# Shaping a minibinder for ribosome-binding factor A

A phenylalanine on a loop of ribosome-binding factor A, from Treponema pallidum, is the landmark of this binding site. In the starting design, a 64-residue minibinder with two helices, aromatic and polar side chains gather around it.

Target sequence: MKQVSQLRVRKLGEHIRAEIAQLIMLGKIKDPRVSPFLSVNWVDVSGGMVCARVYVSSFMGKYKTKQGVQGLESAAGFIRSVLAKKLRLRQCPRLSFVYDESVRDGFSLSRKIDRLESGGVQTEHA

Starting binder: SKREFLERFKAAYRINARNAAELFPNPEKHGFTEEHRREQIAFLERMARAMKEFALEIAEEDEQ

This is the structural model for those sequences.
């Protein structure tokens, strides 16, 4: 039943998000590119639970966050093994880590495009 | 959809706010400086404003 499977998939995604976030905060991932300042915002699990895409952001900006993403990718095998044990999964999804651009897109949309504080103040002309 | 985007954005805010709260007790353990704290606070405030503006835009669209 597709509806039940999608609800189960979303619930698994939230559990994966929480466990990875905990690993990051507790310093369990020993790659130096993985800062405790990284946030795991969202996890999309495929319908067959074969793959999970993990969306990562931080206040540190795009470059440092993308370095963190690369560090997480390097540790994916370790992270996956921890997830399988803690979540009691017989088949843990493969992990793919990506920089979460939706936060930046949300900033742009909400500030009425072209608002710049230091380079030029936009005001309503009409 | 814009509602799904807003819900994702709210979830991102809650996560980043919780991470900030978890860093407070031992900032030096993580190399967390006063400058980092200021940047993190500014990041959270910007997200909160964006969520408020997003919700307002969606409510205006629903009235149409």
């Amino acid at each position: 039943m597709k509806q039940v499977s999608q609800l189960r998939v979303r619930k698994l995604g939230e559990h994966i998000r929480a466990e990875i976030a905990q690993l990051i905060m507790l310093g369990k991932i020993k790659d130096p590119r993985v800062s405790p300042f990284l946030s795991v915002n969202w996890v999309d699990v495929s319908g067959g639970m074969v793959c999970a895409r993990v969306y990562v952001s931080s206040f540190m900006g795009k470059y440092k966050t993308k370095q963190g993403v690369q560090g997480l990718e390097s540790a994916a095998g370790f992270i996956r093994s921890v997830l399988a044990k803690k979540l009691r999964l017989r088949q843990c999804p493969r992990l793919s880590f990506v920089y979460d651009e939706s936060v930046r897109d949300g900033f742009s949309l909400s500030r009425k495009i072209d608002r710049l504080e230091s380079g030029g103040v936009q005001t309503e002309h009409a | 959809s814009k509602r799904e985007f807003l819900e994702r954005f709210k979830a991102a805010y809650r996560i980043n706010a919780r991470n900030a709260a978890e860093l407070f007790p031992n900032p030096e353990k993580h190399g967390f400086t006063e400058e980092h704290r200021r940047e993190q606070i500014a990041f959270l405030e910007r997200m909160a404003r964006a969520m408020k503006e997003f919700a307002l835009e969606i409510a205006e669209e629903d009235e149409q």

That phenylalanine is target F59, which forms an aromatic patch with target F37. The site also includes a strand surface carrying target S39, N41 and W42, and a helix carrying target V103, G106 and F107. Below, target residues are labelled as such, and all others belong to the binder.

The trials form a ranked series of variants, each made from the running best and compared with it. Every structure and binding outcome here comes from computation, and nothing has been measured.

## Trial 1: R8I+I15D

On this prediction, R8I+I15D would make binding far weaker. In the first helix, R8 rests against target Y55 and I15 against target R17. The variant cannot be placed reliably on the target, so its contacts are unknown. Aspartate might seem a natural partner for arginine, but it is costly to bury and a poor helix former. Either change could be responsible, and neither is kept.

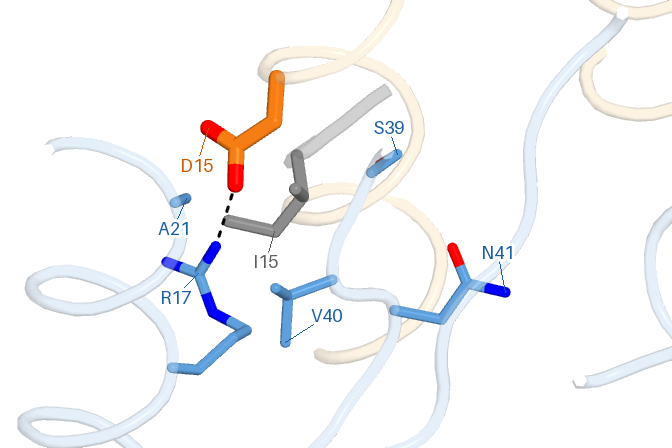
The I15D change, with the old side chain in gray, the new one in orange, and target R17, A21, S39, V40 and N41 in blue. Throughout, dashed lines are the polar contacts of just the one model drawn; the description keeps to bonds found in a majority of the models.

## Trial 2: L56R

Against the running best, L56R is predicted to give a better binder. Position 56, in the second helix, makes no lasting contact with the target as either leucine or arginine, so the contacts do not explain the gain. L56R is carried forward.

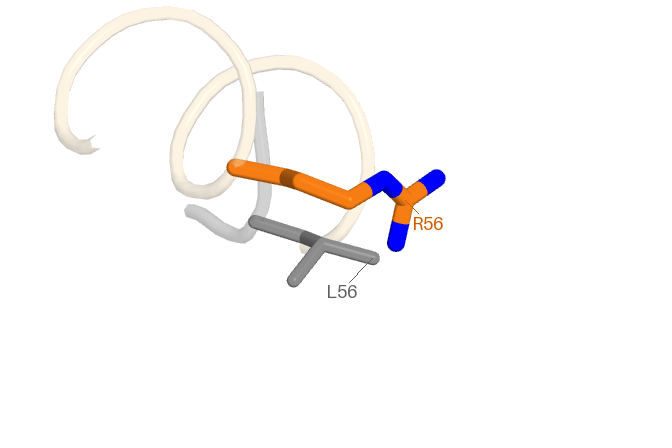
The L56R change, with no target residue near enough to draw.

## Trial 3: H36D

Applied to this binder, H36D is predicted to be detrimental to binding. H36, in the second helix, lies against target F37 and F59, whereas aspartate retains only target F59. A short, charged side chain probably suits this aromatic patch less well than a ring does. Histidine stays.

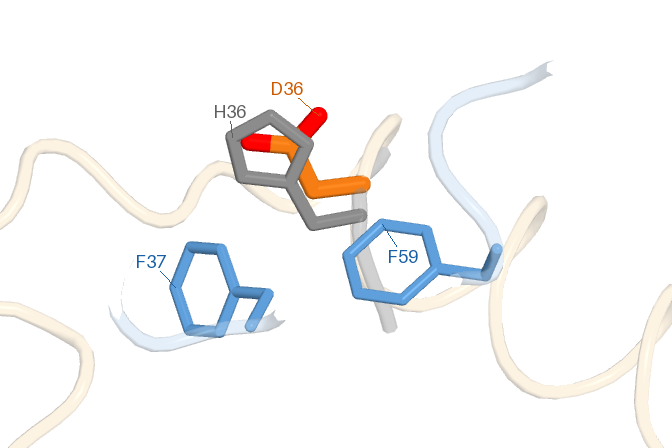
The H36D change beside target F37 and F59.

## Trial 4: A12T

With A12T, the target is expected to find the binder a looser partner. Both side chains touch target N41 from the first helix, but with threonine, N16 loses its hydrogen bond to target S39 and A11 leaves target W42. The branched side chain may nudge the helix out of place, despite new contacts elsewhere. Alanine is retained.

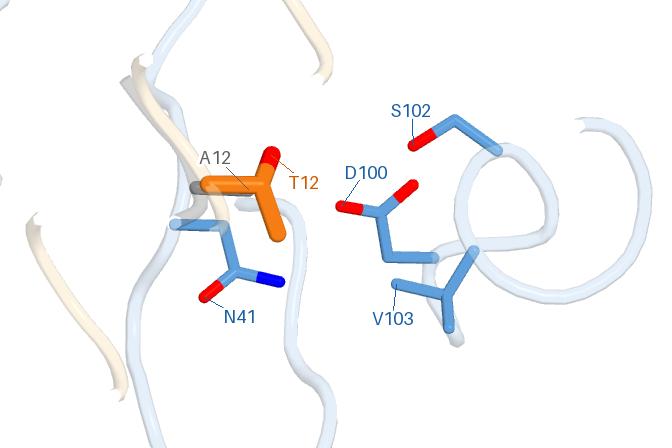
The A12T change near target N41, D100, S102 and V103.

## Trial 5: H30Y

The computed result for H30Y is much tighter binding. This loop position meets target M25 and P36 before and after the change, and a few contacts elsewhere disappear, so new partners do not account for the gain. The larger tyrosine ring plausibly covers methionine and proline better, as both associate well with aromatic faces. H30Y joins the running best.

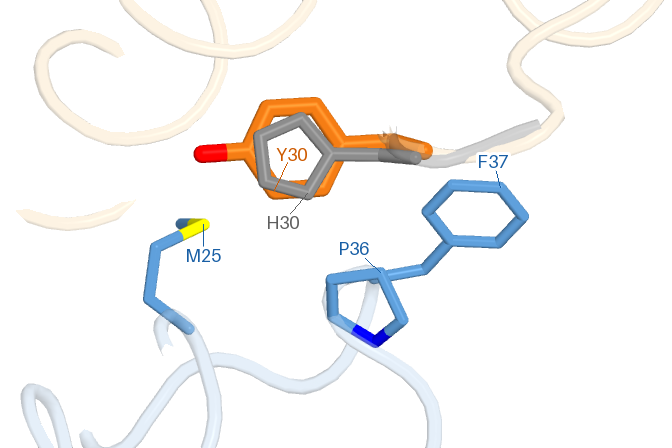
The H30Y change beside target M25, P36 and F37.

## Trial 6: I15A+M47L

As a result of I15A+M47L, predicted affinity increases. I15 leans on target R17 and N41, while alanine only grazes target S39, V40 and N41. Nearby, N19 gains a hydrogen bond to the backbone of target L38, although N16 loses one to target N41. In the second helix, M47 scarcely reaches target V103, but leucine settles against target V103 and F107. Either a better-seated first helix or improved hydrophobic packing could explain the result. Both changes are kept.

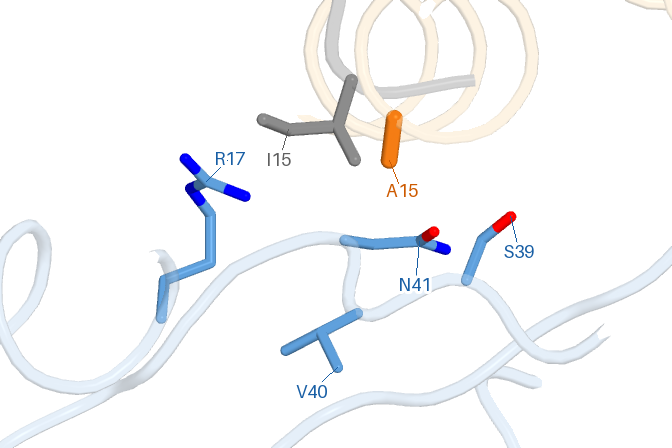
The I15A change near target R17, S39, V40 and N41.

## Trial 7: E7K+E53R

On this prediction, E7K+E53R would leave binding about the same. Position 7, in the first helix, has no steady partner in either form. In the second helix, E53 hydrogen-bonds to target S110, while arginine lies along target S110 and I113 and forms salt bridges with target D114 and E117. Surface ion pairs compete with water and may add little, or E7K may offset them. The pair is set aside.

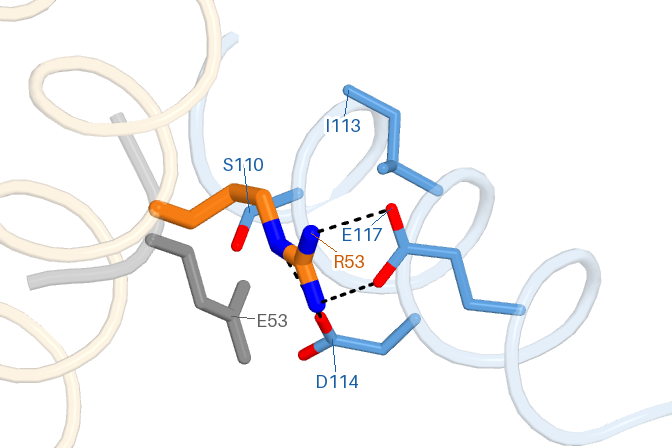
The E53R change beside target S110, I113, D114 and E117.

## Trial 8: R46V+E53G

Against the running best, R46V+E53G is predicted to leave binding essentially unchanged. Valine preserves the contact that R46, in the second helix, makes with target F107. Glycine gives up the hydrogen bond to target S110, while R56 gains a salt bridge to target E117. The original side chains may be dispensable, or losses and gains may balance. Neither change is adopted.

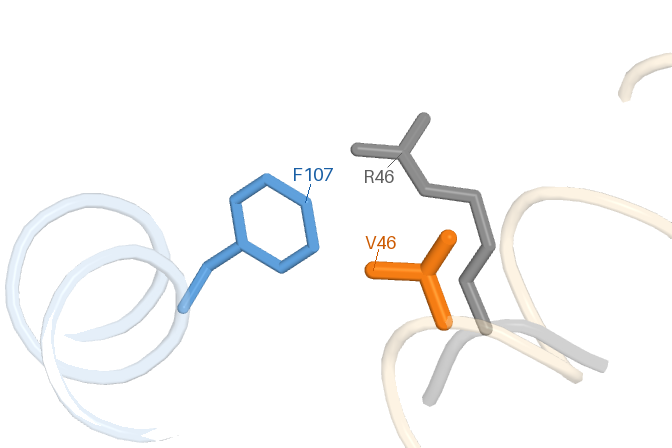
The R46V change next to target F107.

## Trial 9: F9L+E53R

Applied to this binder, F9L+E53R is predicted to be slightly beneficial for binding. F9, in the first helix, presses on target V103, G106 and F107, whereas leucine merely brushes target V103 and F107. R53 again trades a hydrogen bond for salt bridges to target D114 and E117. Those bridges also appear in the neutral trial 7, and neither change is tested alone, so the credit remains open. Both are carried forward.

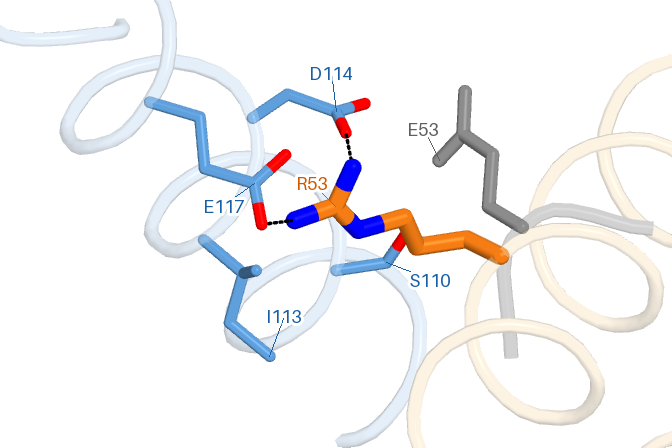
The E53R change with target S110, I113, D114 and E117.

## Trial 10: E22V+R46G

With E22V+R46G, the target is expected to hold the binder about as tightly as before. Valine, like E22 in the first helix, touches target M25. Glycine at position 46 loses most of the contact with target F107 but also removes a positive charge near target R111, effects that may cancel. The running best stands.

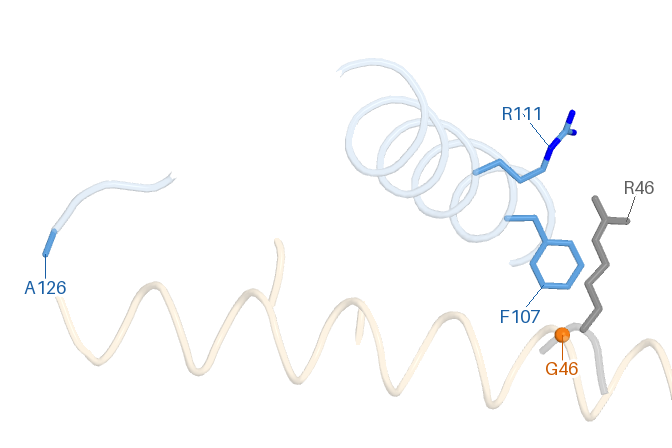
The R46G change near target F107, R111 and A126.

## Trial 11: E22Q+F32M

The computed result for E22Q+F32M is roughly unaltered binding. Glutamine stays against target M25, and methionine in the binder's loop meets target F37 and F59 as F32 does. A flexible hydrophobic chain can apparently stand in for the ring. This variant is not taken forward.

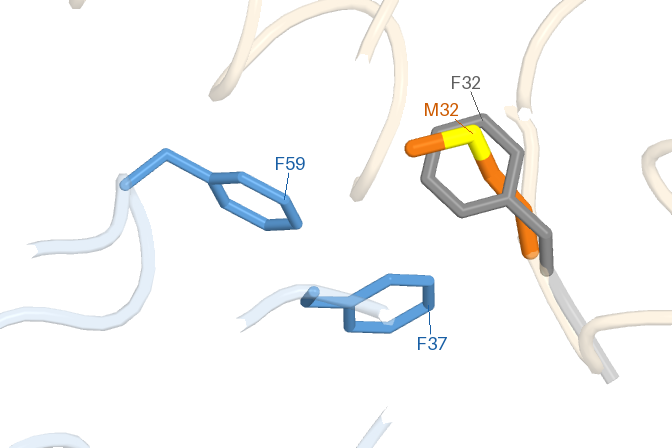
The F32M change beside target F37 and F59.

## Trial 12: F32M+F54V

As a result of F32M+F54V, modelled affinity increases slightly. M32 again holds target F37 and F59. F54, in the second helix, covers target G106, L109 and S110, while valine only skims target L109. Meanwhile A12 and A15 gain contact with target N41, and R53 loses its bridge to target E117. Less bulk may let the helices settle differently, but F54V is not tested alone. Both changes enter the running best.

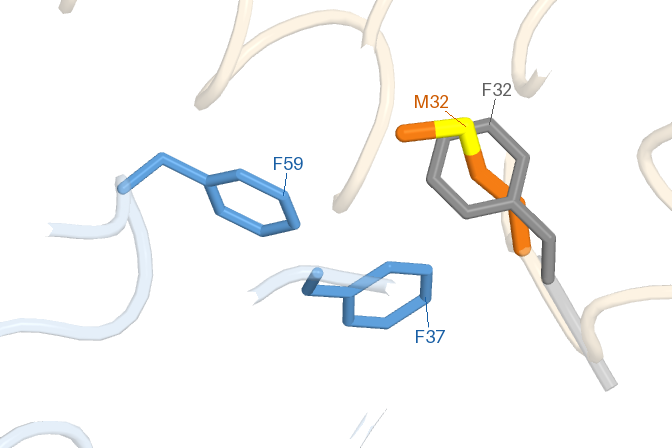
The F32M change with target F37 and F59.

## Trial 13: A12T+R46Y

On this prediction, A12T+R46Y would make binding weaker. Threonine adds a hydrogen bond to target N41. Tyrosine keeps arginine's contact with target F107 and hydrogen-bonds to the backbone of target V103 and F107. However, F43 and L47 lose touch with target V103, so the new bonds may come at the expense of hydrophobic packing. A12T is unfavorable alone in trial 4, which leaves the role of R46Y uncertain. Neither is kept.

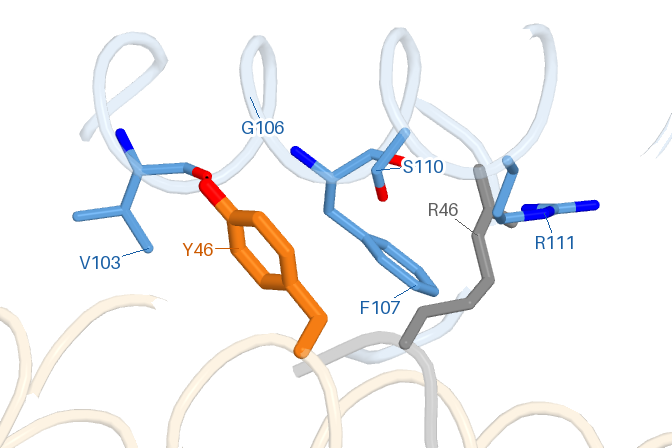
The R46Y change near target V103, G106, F107, S110 and R111.

## Trial 14: R46W

Against the running best, R46W is predicted to give a poorer binder. Arginine rests on target F107, whereas tryptophan also spreads over target V103, G106, E124 and H125 and hydrogen-bonds to target S110. The binder shifts, and R8 and A11 come away from target W42. The bulky ring seems to gain local contacts by disturbing the wider fit. Arginine remains.

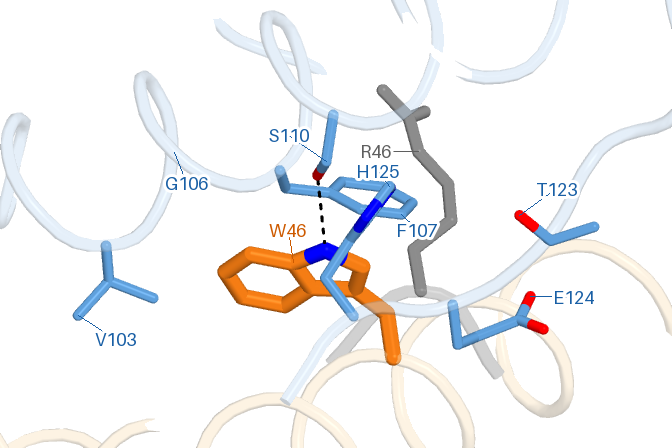
The R46W change among target V103, G106, F107, S110, E124 and H125.

## Trial 15: F5Q+R53E

Applied to this binder, F5Q+R53E is predicted to be about neutral for binding. F5, early in the first helix, lies on target S102, D105 and G106, while glutamine makes only glancing contact with target D105. Glutamate at position 53 keeps target I113 and adds target L109. The contacts do not clearly explain why losing the ring is tolerated. The running best is unchanged.

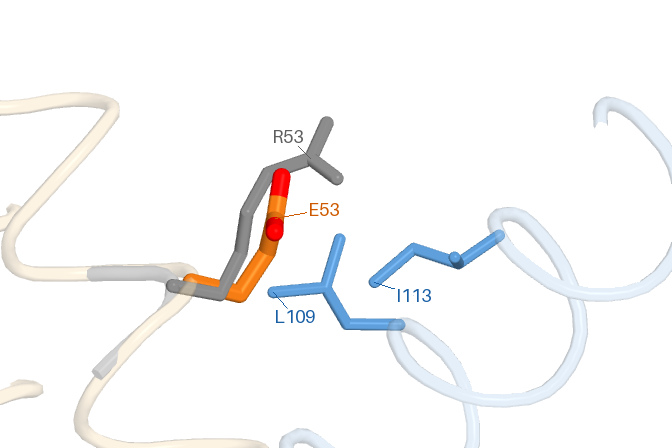
The R53E change beside target L109 and I113.

## Trial 16: F5L+H36Q

With F5L+H36Q, the target is expected to find the binder much the same partner. Leucine inherits the contacts of F5 with target S102, D105 and G106. Glutamine, like histidine and unlike aspartate, reaches target F37 as well as F59, suggesting that position 36 needs reach or neutrality more than a ring. Neither change is adopted.

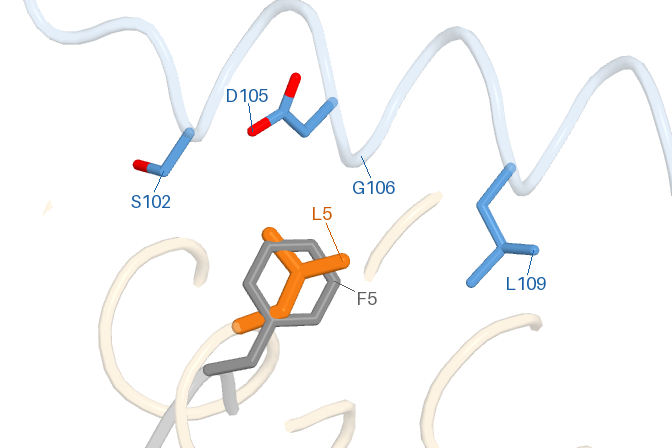
The F5L change near target S102, D105, G106 and L109.

## What the target wants from a binder

The best design overall is the variant from trial 12, which is predicted to bind far better than the start. It carries F9L+I15A+H30Y+F32M+M47L+E53R+F54V+L56R, and its interface is modelled with confidence.

Final binder: SKREFLERLKAAYRANARNAAELFPNPEKYGMTEEHRREQIAFLERLARAMKRVAREIAEEDEQ

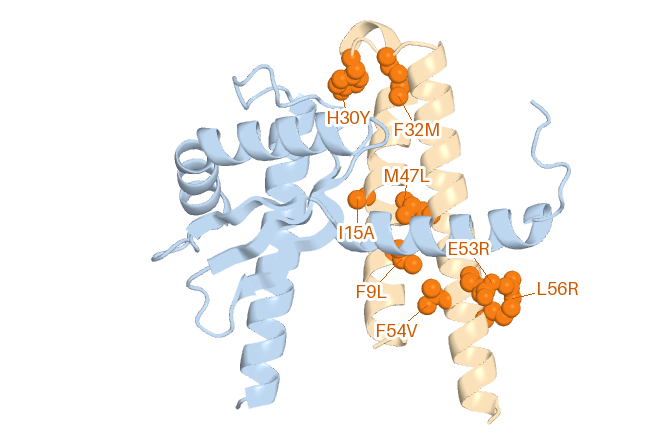
The final complex, with the target in pale blue, the binder in pale orange, and side chains that differ from the start as orange spheres.

Over the target's loops, the predictions favor tyrosine at binder position 30, against target M25 and P36. Target F37 and F59 accept a hydrophobic phenylalanine or methionine at position 32, and histidine or glutamine at position 36.

Along the target's strands, they favor alanine at position 12 and, less certainly, at position 15, with N16 and N19 supplying hydrogen bonds. On the target's helix, hydrophobic F43 and L47 cover target V103 and F107, and F43 also reaches target F59. Positions 16, 19 and 43 are never varied, so their importance is inferred from contacts alone. Aromatic rings appear dispensable at positions 5, 9 and 54, while arginine is preferred to leucine at position 56 for reasons the contacts do not reveal.

The predictions argue against aspartate at position 36, threonine at position 12, tryptophan at position 46 and the combination R8I+I15D. Overall, they favor side chains that keep the binder seated across the whole site over those that add local contacts at the cost of the fit elsewhere.